Engineer: Which surface does this nanobody cover? Its target is a SagB-type dehydrogenase family enzyme from Actinomycetes.

Target sequence: MSRAKGTRIDLTSSLEDGAVARLVQRRRSIKSYRSVPVDVAQLTRLLSTTVGHGASRPYGSAHARYDIVVTVVAGAVDGLASGVYRYLPVEHALVSVESGDYRARLARATLDANWLAGCPVVLLLSADFGAANTAFVTQMSGRGERFCWFEAGLIAQNVYLWVTENALGTVFLGGIDSVQAQAVTQRLIPQGHTVLGLLPVGYPNDRSVSDTPGAQ

Starting binder: EVQLVESGGGLVQPGGSLRLSCAASGFTFSRYSSIHWVRRAPGKGEELVARIRPSYGTTYYADSVKGRFTISADISKNTAYLQMNSLRVEDTAVYYCARPPDNVIILGSSLNFLHWGQGTLVTVSS

Predicted starting complex, target first:
Amino acid sequence: MSRAKGTRIDLTSSLEDGAVARLVQRRRSIKSYRSVPVDVAQLTRLLSTTVGHGASRPYGSAHARYDIVVTVVAGAVDGLASGVYRYLPVEHALVSVESGDYRARLARATLDANWLAGCPVVLLLSADFGAANTAFVTQMSGRGERFCWFEAGLIAQNVYLWVTENALGTVFLGGIDSVQAQAVTQRLIPQGHTVLGLLPVGYPNDRSVSDTPGAQ
Amino acid sequence: EVQLVESGGGLVQPGGSLRLSCAASGFTFSRYSSIHWVRRAPGKGEELVARIRPSYGTTYYADSVKGRFTISADISKNTAYLQMNSLRVEDTAVYYCARPPDNVIILGSSLNFLHWGQGTLVTVSS
């Protein structure tokens, strides 16, 4: 005898065959990378597709603010010197912030992510919570900061999908040791910003490209 | 003082060729240096034609000139070149050599940050 109060509605399930469904189904978290550079053309397409530039951005932002700033830590990018670069979406350009390879320092600042030192490039996502909250102060305290976290997730998913389509790999690292990560990242991100996460990008190790049980 | 001086413009018939030169002074090509050719046609805005980063040998070309124009650089002479072949009437423009600051890498076709030379006129006419 049924004790449930409402009616249960079963949703028919079938495999989607569209491009979005195939990419989402193939999406993986990759923590093992080949020692193979990416090139500046690939980095350019990555930024253009996942962060965007020009009139139409590839993710939503409250009041079209786009508060996330992307910083590129380049270690092994053919056509680009090792260094730390700020991405400027309006200009579709990189501005050098620091010279040298910061990947080893980032790897030491993250929990259990020694493999970051071997990734050709790492994206840092950051935002100024103060500026974002001020823009929404008439609505609700802390609302701007909330939108910054949402937008970081939207960019991260764009990166996951783009790398899947292009035979590269990534993983969204949100579990950053805030004390050590702040000490390393304060020099790299804009003043007053908080790091929201990291996205390494590189070629997956051929024998460990999947985190799905079905791929074994 | 940083200067970019263009030369090699002139009158040419359709299908002809010209080679533009951009002599740089006050700086030397570096790892981050890029040299851009920008053109302004009569009554039209500015268009990035080509870009080279001499230390890497990487180039960019506008779709309108791909296969016809070749950008190159001679680091020892601190000079960039634009070889223009199969010229068309629509290539008529003042051609400017330009560069961004050393710490800026232009990924697309933006003309922001560029510091321009005086320009050289190219006229393609029957």
């Amino acid at each position: 005898m049924s004790r449930a109060k409402g009616t249960r509605i079963d949703l028919t399930s079938s495999l989607e065959d569209g491009a979005v469904a195939r990419l989402v189904q193939r999406r993986r978290s990759i923590k093992s990378y080949r020692s193979v550079p990416v090139d500046v053309a690939q980095l350019t397409r990555l930024l253009s597709t996942t962060v965007g530039h020009g009139a139409s951005r590839p993710y939503g932002s409250a009041h079209a603010r786009y508060d996330i700033v992307v910083t590129v830590v380049a270690g092994a990018v053919d056509g680009l010197a090792s260094g730390v670069y700020r991405y400027l979406p309006v200009e579709h350009a990189l501005v050098s912030v620091e010279s040298g390879d910061y990947r080893a320092r980032l790897a030491r600042a993250t929990l259990d992510a020694n493999w970051l030192a071997g990734c050709p490039v790492v994206l840092l996502l950051s935002a100024d919570f103060g500026a974002a909250n001020t823009a929404f102060v008439t609505q609700m305290s802390g609302r701007g900061e909330r939108f910054c976290w949402f937008e970081a997730g939207l960019i991260a998913q764009n990166v996951y999908l783009w790398v899947t389509e292009n035979a590269l790999g990534t993983v969204f690292l949100g579990g950053i040791d805030s004390v050590q990560a702040q000490a390393v990242t304060q020099r790299l991100i804009p003043q007053g910003h908080t790091v929201l996460g990291l996205l390494p990008v590189g070629y997956p190790n051929d024998r460990s490209v999947s985190d799905t049980p079905g791929a074994q | 003082e940083v200067q970019l001086v263009e030369s090699g413009g002139g009158l040419v018939q359709p299908g002809g060729s010209l080679r533009l030169s951009c002599a740089a002074s006050g700086f030397t090509f570096s790892r981050y240096s890029s040299i851009h050719w920008v053109r302004r046609a009569p009554g039209k805005g500015e268009e990035l034609v080509a870009r080279i980063r001499p230390s890497y040998g990487t180039t960019y070309y506008a779709d309108s000139v791909k296969g016809r124009f070749t950008i190159s650089a001679d680091i020892s002479k601190n000079t960039a070149y634009l070889q223009m072949n199969s010229l068309r009437v629509e290539d008529t423009a003042v051609y400017y050599c330009a560069r961004p600051p050393d710490n800026v890498i232009i990924l697309g076709s933006s003309l922001n940050f560029l510091h321009w030379g005086q320009g050289t006129l190219v006229t393609v006419s029957s």

Analyst: It covers the edge of a beta sheet and a neighbouring loop. All structures and outcomes here are predictions, and real binding may differ.

In the binder's CDR3 loop, N103, I105 and L107 pair backbone to backbone with target S96, L94 and H92, respectively, while S110, N112 and F113 gather around target E91. CDR1 and CDR2 meet the target loop from G79 to A81. This design is the reference until another outranks it.

Engineer: What does R53->K/I106->W do?

Analyst: It ranks far lower. Binder R53 hydrogen-bonds to the backbone of target G79, and binder I106 grazes target H92 and A93. The variant cannot be placed reliably, so lysine's shorter reach and tryptophan's bulk are only possible causes.

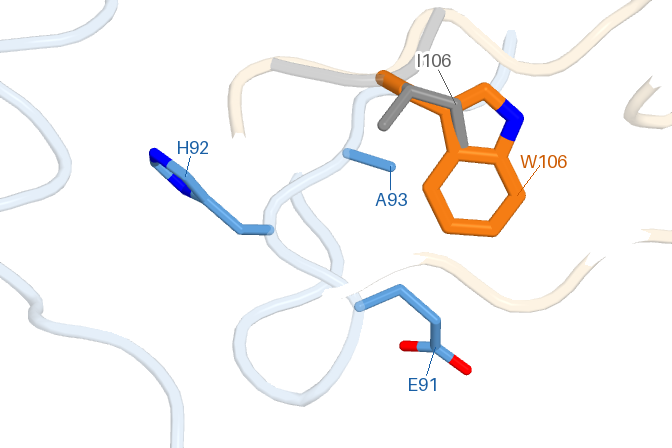
Binder I106->W beside target E91, H92 and A93, with the old side chain gray, the new one orange and target residues blue. Each close-up shows one of several predicted models, with close polar atoms joined by dashes; the description keeps to bonds found in a majority of the models.

Engineer: And N112->T/F113->Y?

Analyst: A large predicted loss. Both original residues rest against target E91, with binder F113 also meeting target L88. No dependable pose remains. Threonine's branching or tyrosine's added hydroxyl might disturb this patch.

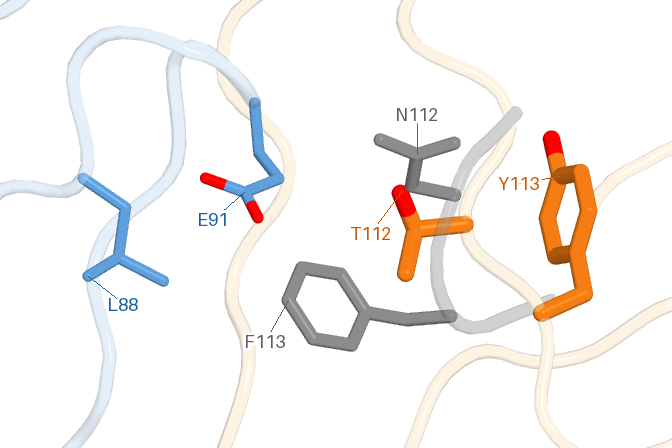
Binder N112->T/F113->Y with target L88 and E91.

Engineer: How does G108->R/N112->S fare?

Analyst: It underperforms badly in silico. In the reference, binder G108 skims target H92 and binder N112 touches target E91; the variant's placement is uncertain. Glycine may allow a turn that arginine strains, but serine could also contribute.

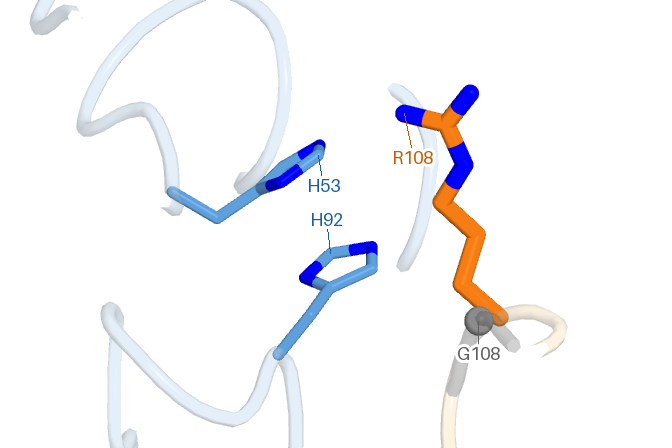
Binder G108->R with target H53 and H92.

Engineer: What about F29->D/Y56->I?

Analyst: The ranking is essentially unchanged, so the reference stays. Binder position 29 has no steady target contact either way. I56 keeps the tyrosine's contact with target G79 but loses the packing on L80 and the hydrogen bond to A81's backbone, suggesting these are dispensable.

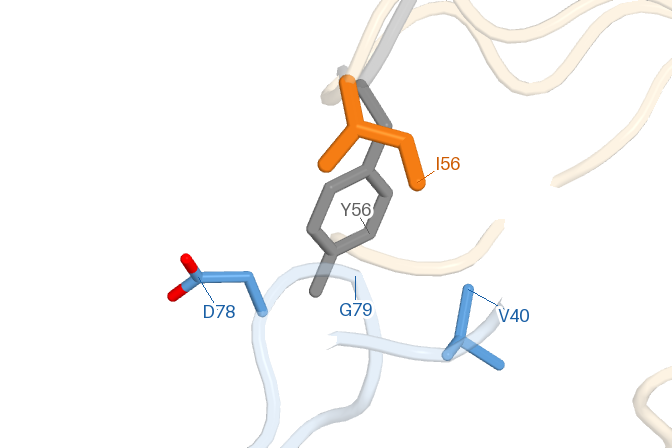
Binder Y56->I near target V40, D78 and G79, with the old binder overlaid on the new pose.

Engineer: What happens with Y56->H/N103->M?

Analyst: The modelled interface deteriorates sharply, leaving no trustworthy pose. Binder Y56 normally lies on the target loop, and binder N103 bonds to target S96. Methionine could make the same backbone bond, so the contacts do not settle the cause.

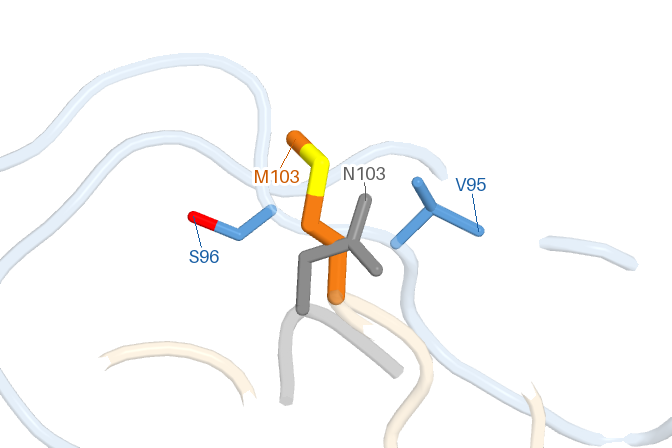
Binder N103->M with target V95 and S96.

Engineer: And I106->K/L107->H?

Analyst: This step ranks far lower. Binder L107 nestles among target Y87, H92, A93 and L94, whereas the variant has no reliable placement. A more polar histidine may suit that largely hydrophobic site poorly, though the neighbouring lysine could matter too.

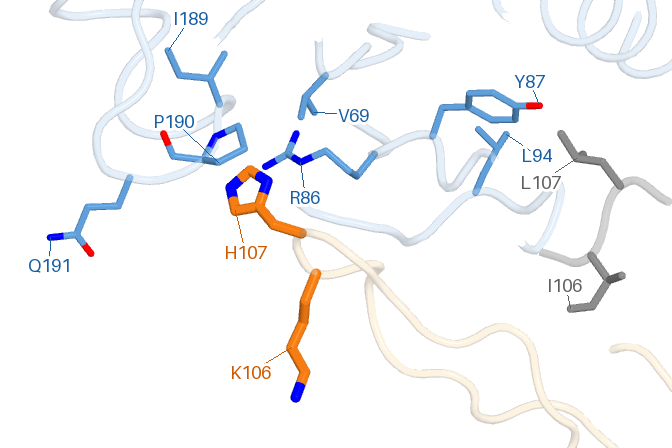
Binder I106->K/L107->H overlaid on the earlier pose, with target residues including R86, Y87 and L94.

Engineer: How about Y56->W/I106->R?

Analyst: It is expected to reduce affinity greatly. Binder Y56, on target G79 and L80, gains bulk, and binder I106, brushing target H92 and A93, gains charge. Either might be disruptive, but the new contacts are too uncertain to read.

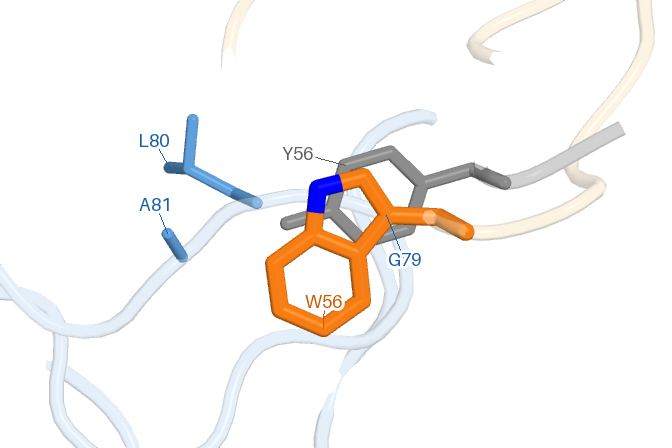
Binder Y56->W with target G79, L80 and A81.

Engineer: What comes of Y32->F/I105->F?

Analyst: A steep predicted loss, with no credible pose. In the reference, binder Y32 touches target A81, and binder I105 fits against target L80 and Y85. A ring at 105 might crowd its backbone pairing with target L94, although neither substitution is isolated.

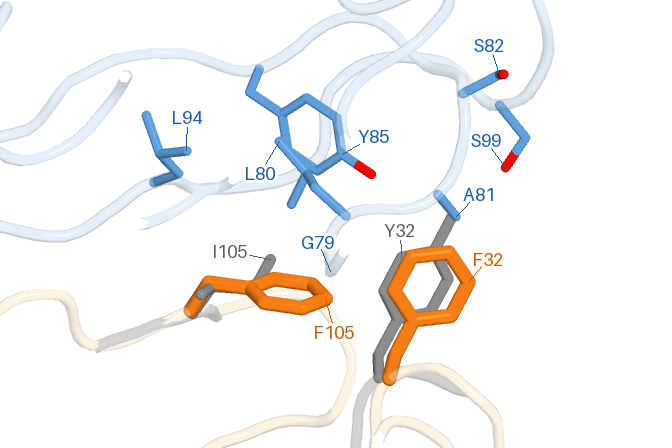
Binder Y32->F/I105->F with target residues including L80, A81, Y85 and L94.

Engineer: And R31->Y/I105->L?

Analyst: It also underperforms heavily in silico. Binder R31 originally contacts target A81, and the variant's position is unresolved. Leucine matches isoleucine's size but branches differently. Together with the previous step, this hints that shape matters against target Y85, though both steps also alter CDR1.

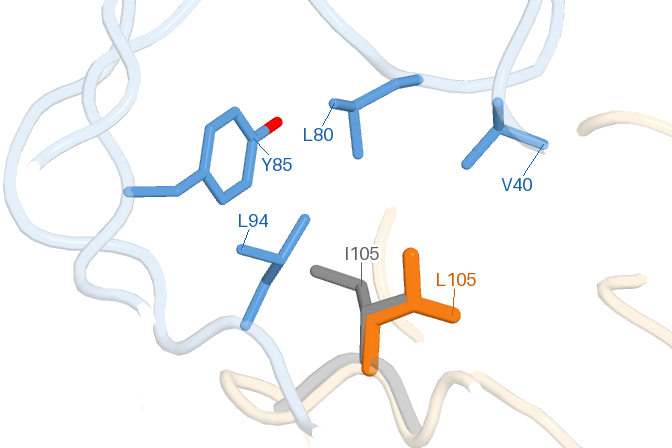
Binder I105->L with target V40, L80, Y85 and L94.

Engineer: What does Y32->V/Y56->F do?

Analyst: The modelled interface improves, and this becomes the reference. Binder V32 no longer holds target A81. Binder F56 still covers target G79 and L80 but, lacking a hydroxyl, makes no bond to A81. Meanwhile, binder I105 gains packing on target L94. Releasing A81 may let CDR3 settle better, but neither substitution earns sole credit.

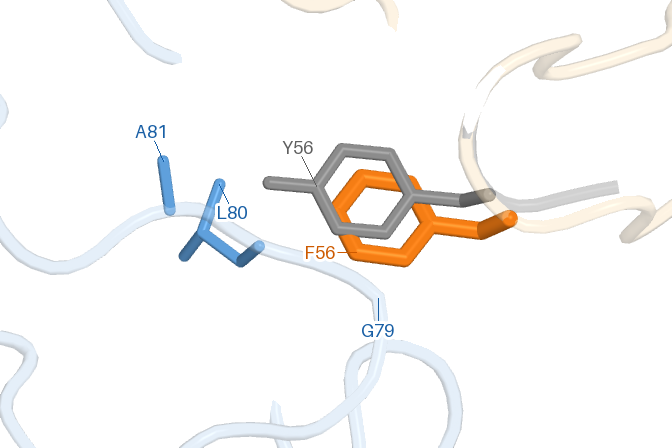
Binder Y56->F with target G79, L80 and A81.

Engineer: From there, R53->I/S109->N?

Analyst: It ranks far below the reference. Binder R53 now only grazes target G79, and isoleucine loses even that. Binder position 109 has no lasting target contact before or after. These contacts do not explain so large a drop.

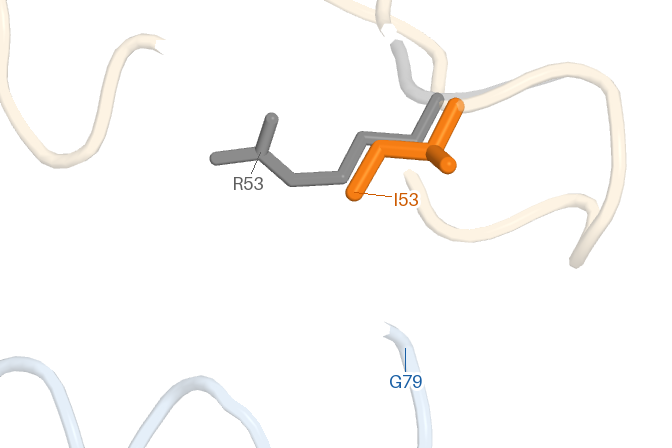
Binder R53->I with target G79.

Engineer: How does T28->S/V104->I fare?

Analyst: It ranks about level and is not kept. Binder position 28 stays off the interface. Binder V104 lightly touches target A93, L94 and V95, while the larger isoleucine sits against V95. That firmer contact brings no evident benefit in this pair.

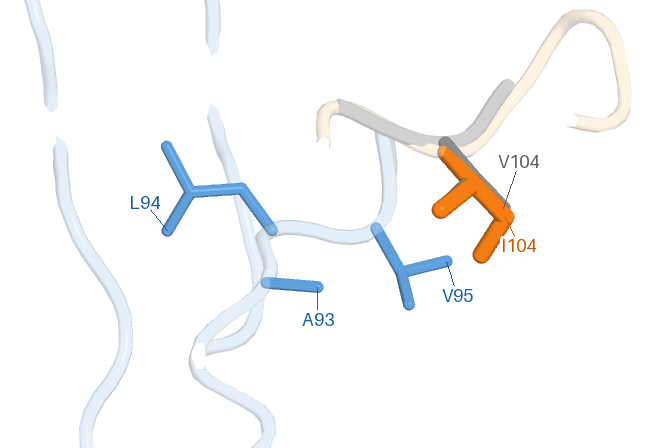
Binder V104->I with target A93, L94 and V95.

Engineer: And V104->I/N112->A?

Analyst: A predicted gain, and both substitutions join the reference. Binder I104 again meets target V95, and binder A112 retains the contact with target E91. The contrast with the previous step points toward alanine, perhaps because it fits there without burying a polar amide, though it is never tried alone.

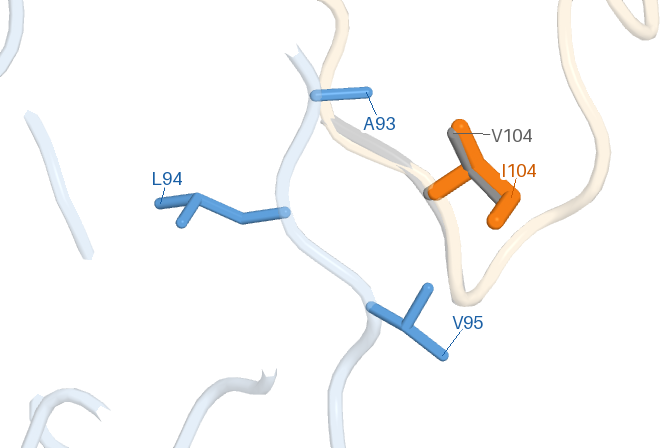
Binder V104->I beside target A93, L94 and V95.

Engineer: What about L107->F/G108->Y?

Analyst: The modelled interface deteriorates severely. Binder L107 fits against target Y87 and L94 and bonds to H92's backbone, with binder G108 alongside. With two aromatic rings there, no convincing pose emerges, possibly because of crowding or lost glycine flexibility.

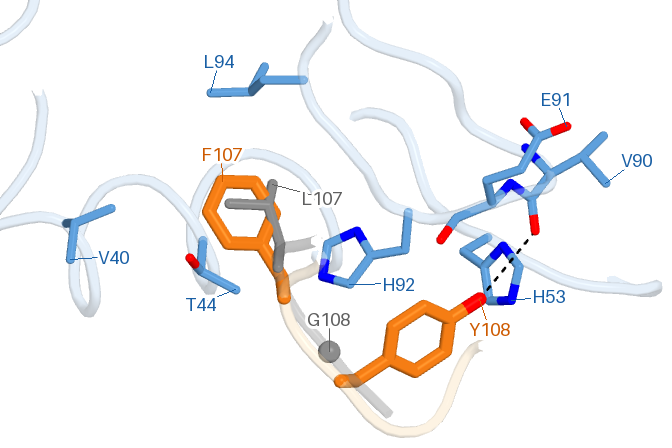
Binder L107->F/G108->Y with target residues including E91, H92 and L94.

Engineer: And F56->Y/I104->V?

Analyst: There is no appreciable predicted change, so the reference stands. Binder Y56 regains its hydrogen bond to target A81, while binder V104 loosens against target V95. The effects may cancel, or both may be small, which would point to V32 and A112 behind the earlier gains.

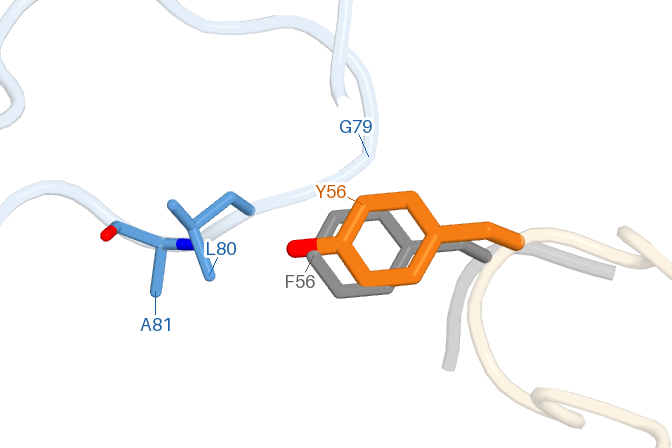
Binder F56->Y with target G79, L80 and A81.

Engineer: Which design ranks highest overall?

Analyst: The one carrying Y32->V/Y56->F/V104->I/N112->A. It far outperforms the start in silico, with a confidently predicted interface.

Its sequence: EVQLVESGGGLVQPGGSLRLSCAASGFTFSRVSSIHWVRRAPGKGEELVARIRPSFGTTYYADSVKGRFTISADISKNTAYLQMNSLRVEDTAVYYCARPPDNIIILGSSLAFLHWGQGTLVTVSS

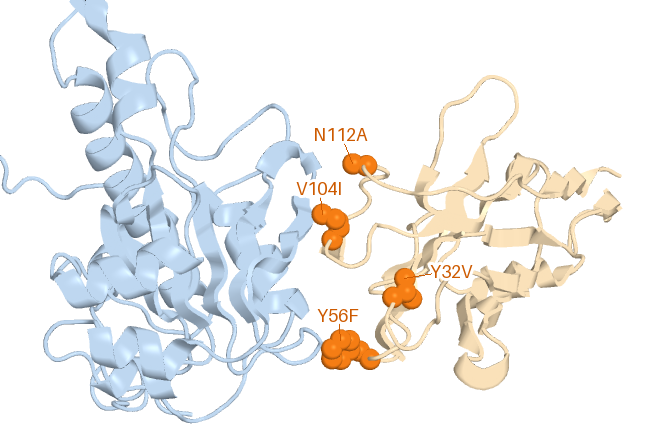
The final complex, with the target pale blue, the binder pale orange and side chains differing from the start as orange spheres.

Engineer: So what does this target want from a binder?

Analyst: The predictions favor a CDR3 that pairs with the target strand through the backbones of binder positions 103, 105 and 107. Aliphatic side chains support it: valine or isoleucine at 104 beside target V95, isoleucine at 105 on target Y85, and leucine at 107 against target Y87 and L94. Around target E91, they favor the binder's small S110 and A112, with F113 also reaching target L88.

At the target loop, binder position 56 accepts phenylalanine or tyrosine, and apparently isoleucine, so its hydrogen bond seems optional. Binder position 32 can be a smaller valine.

The predictions argue against replacing binder R53, reshaping I105 or L107, and adding bulk or positive charge at 106 or 108. Each warning comes from paired substitutions, so the blame on any single position remains an inference.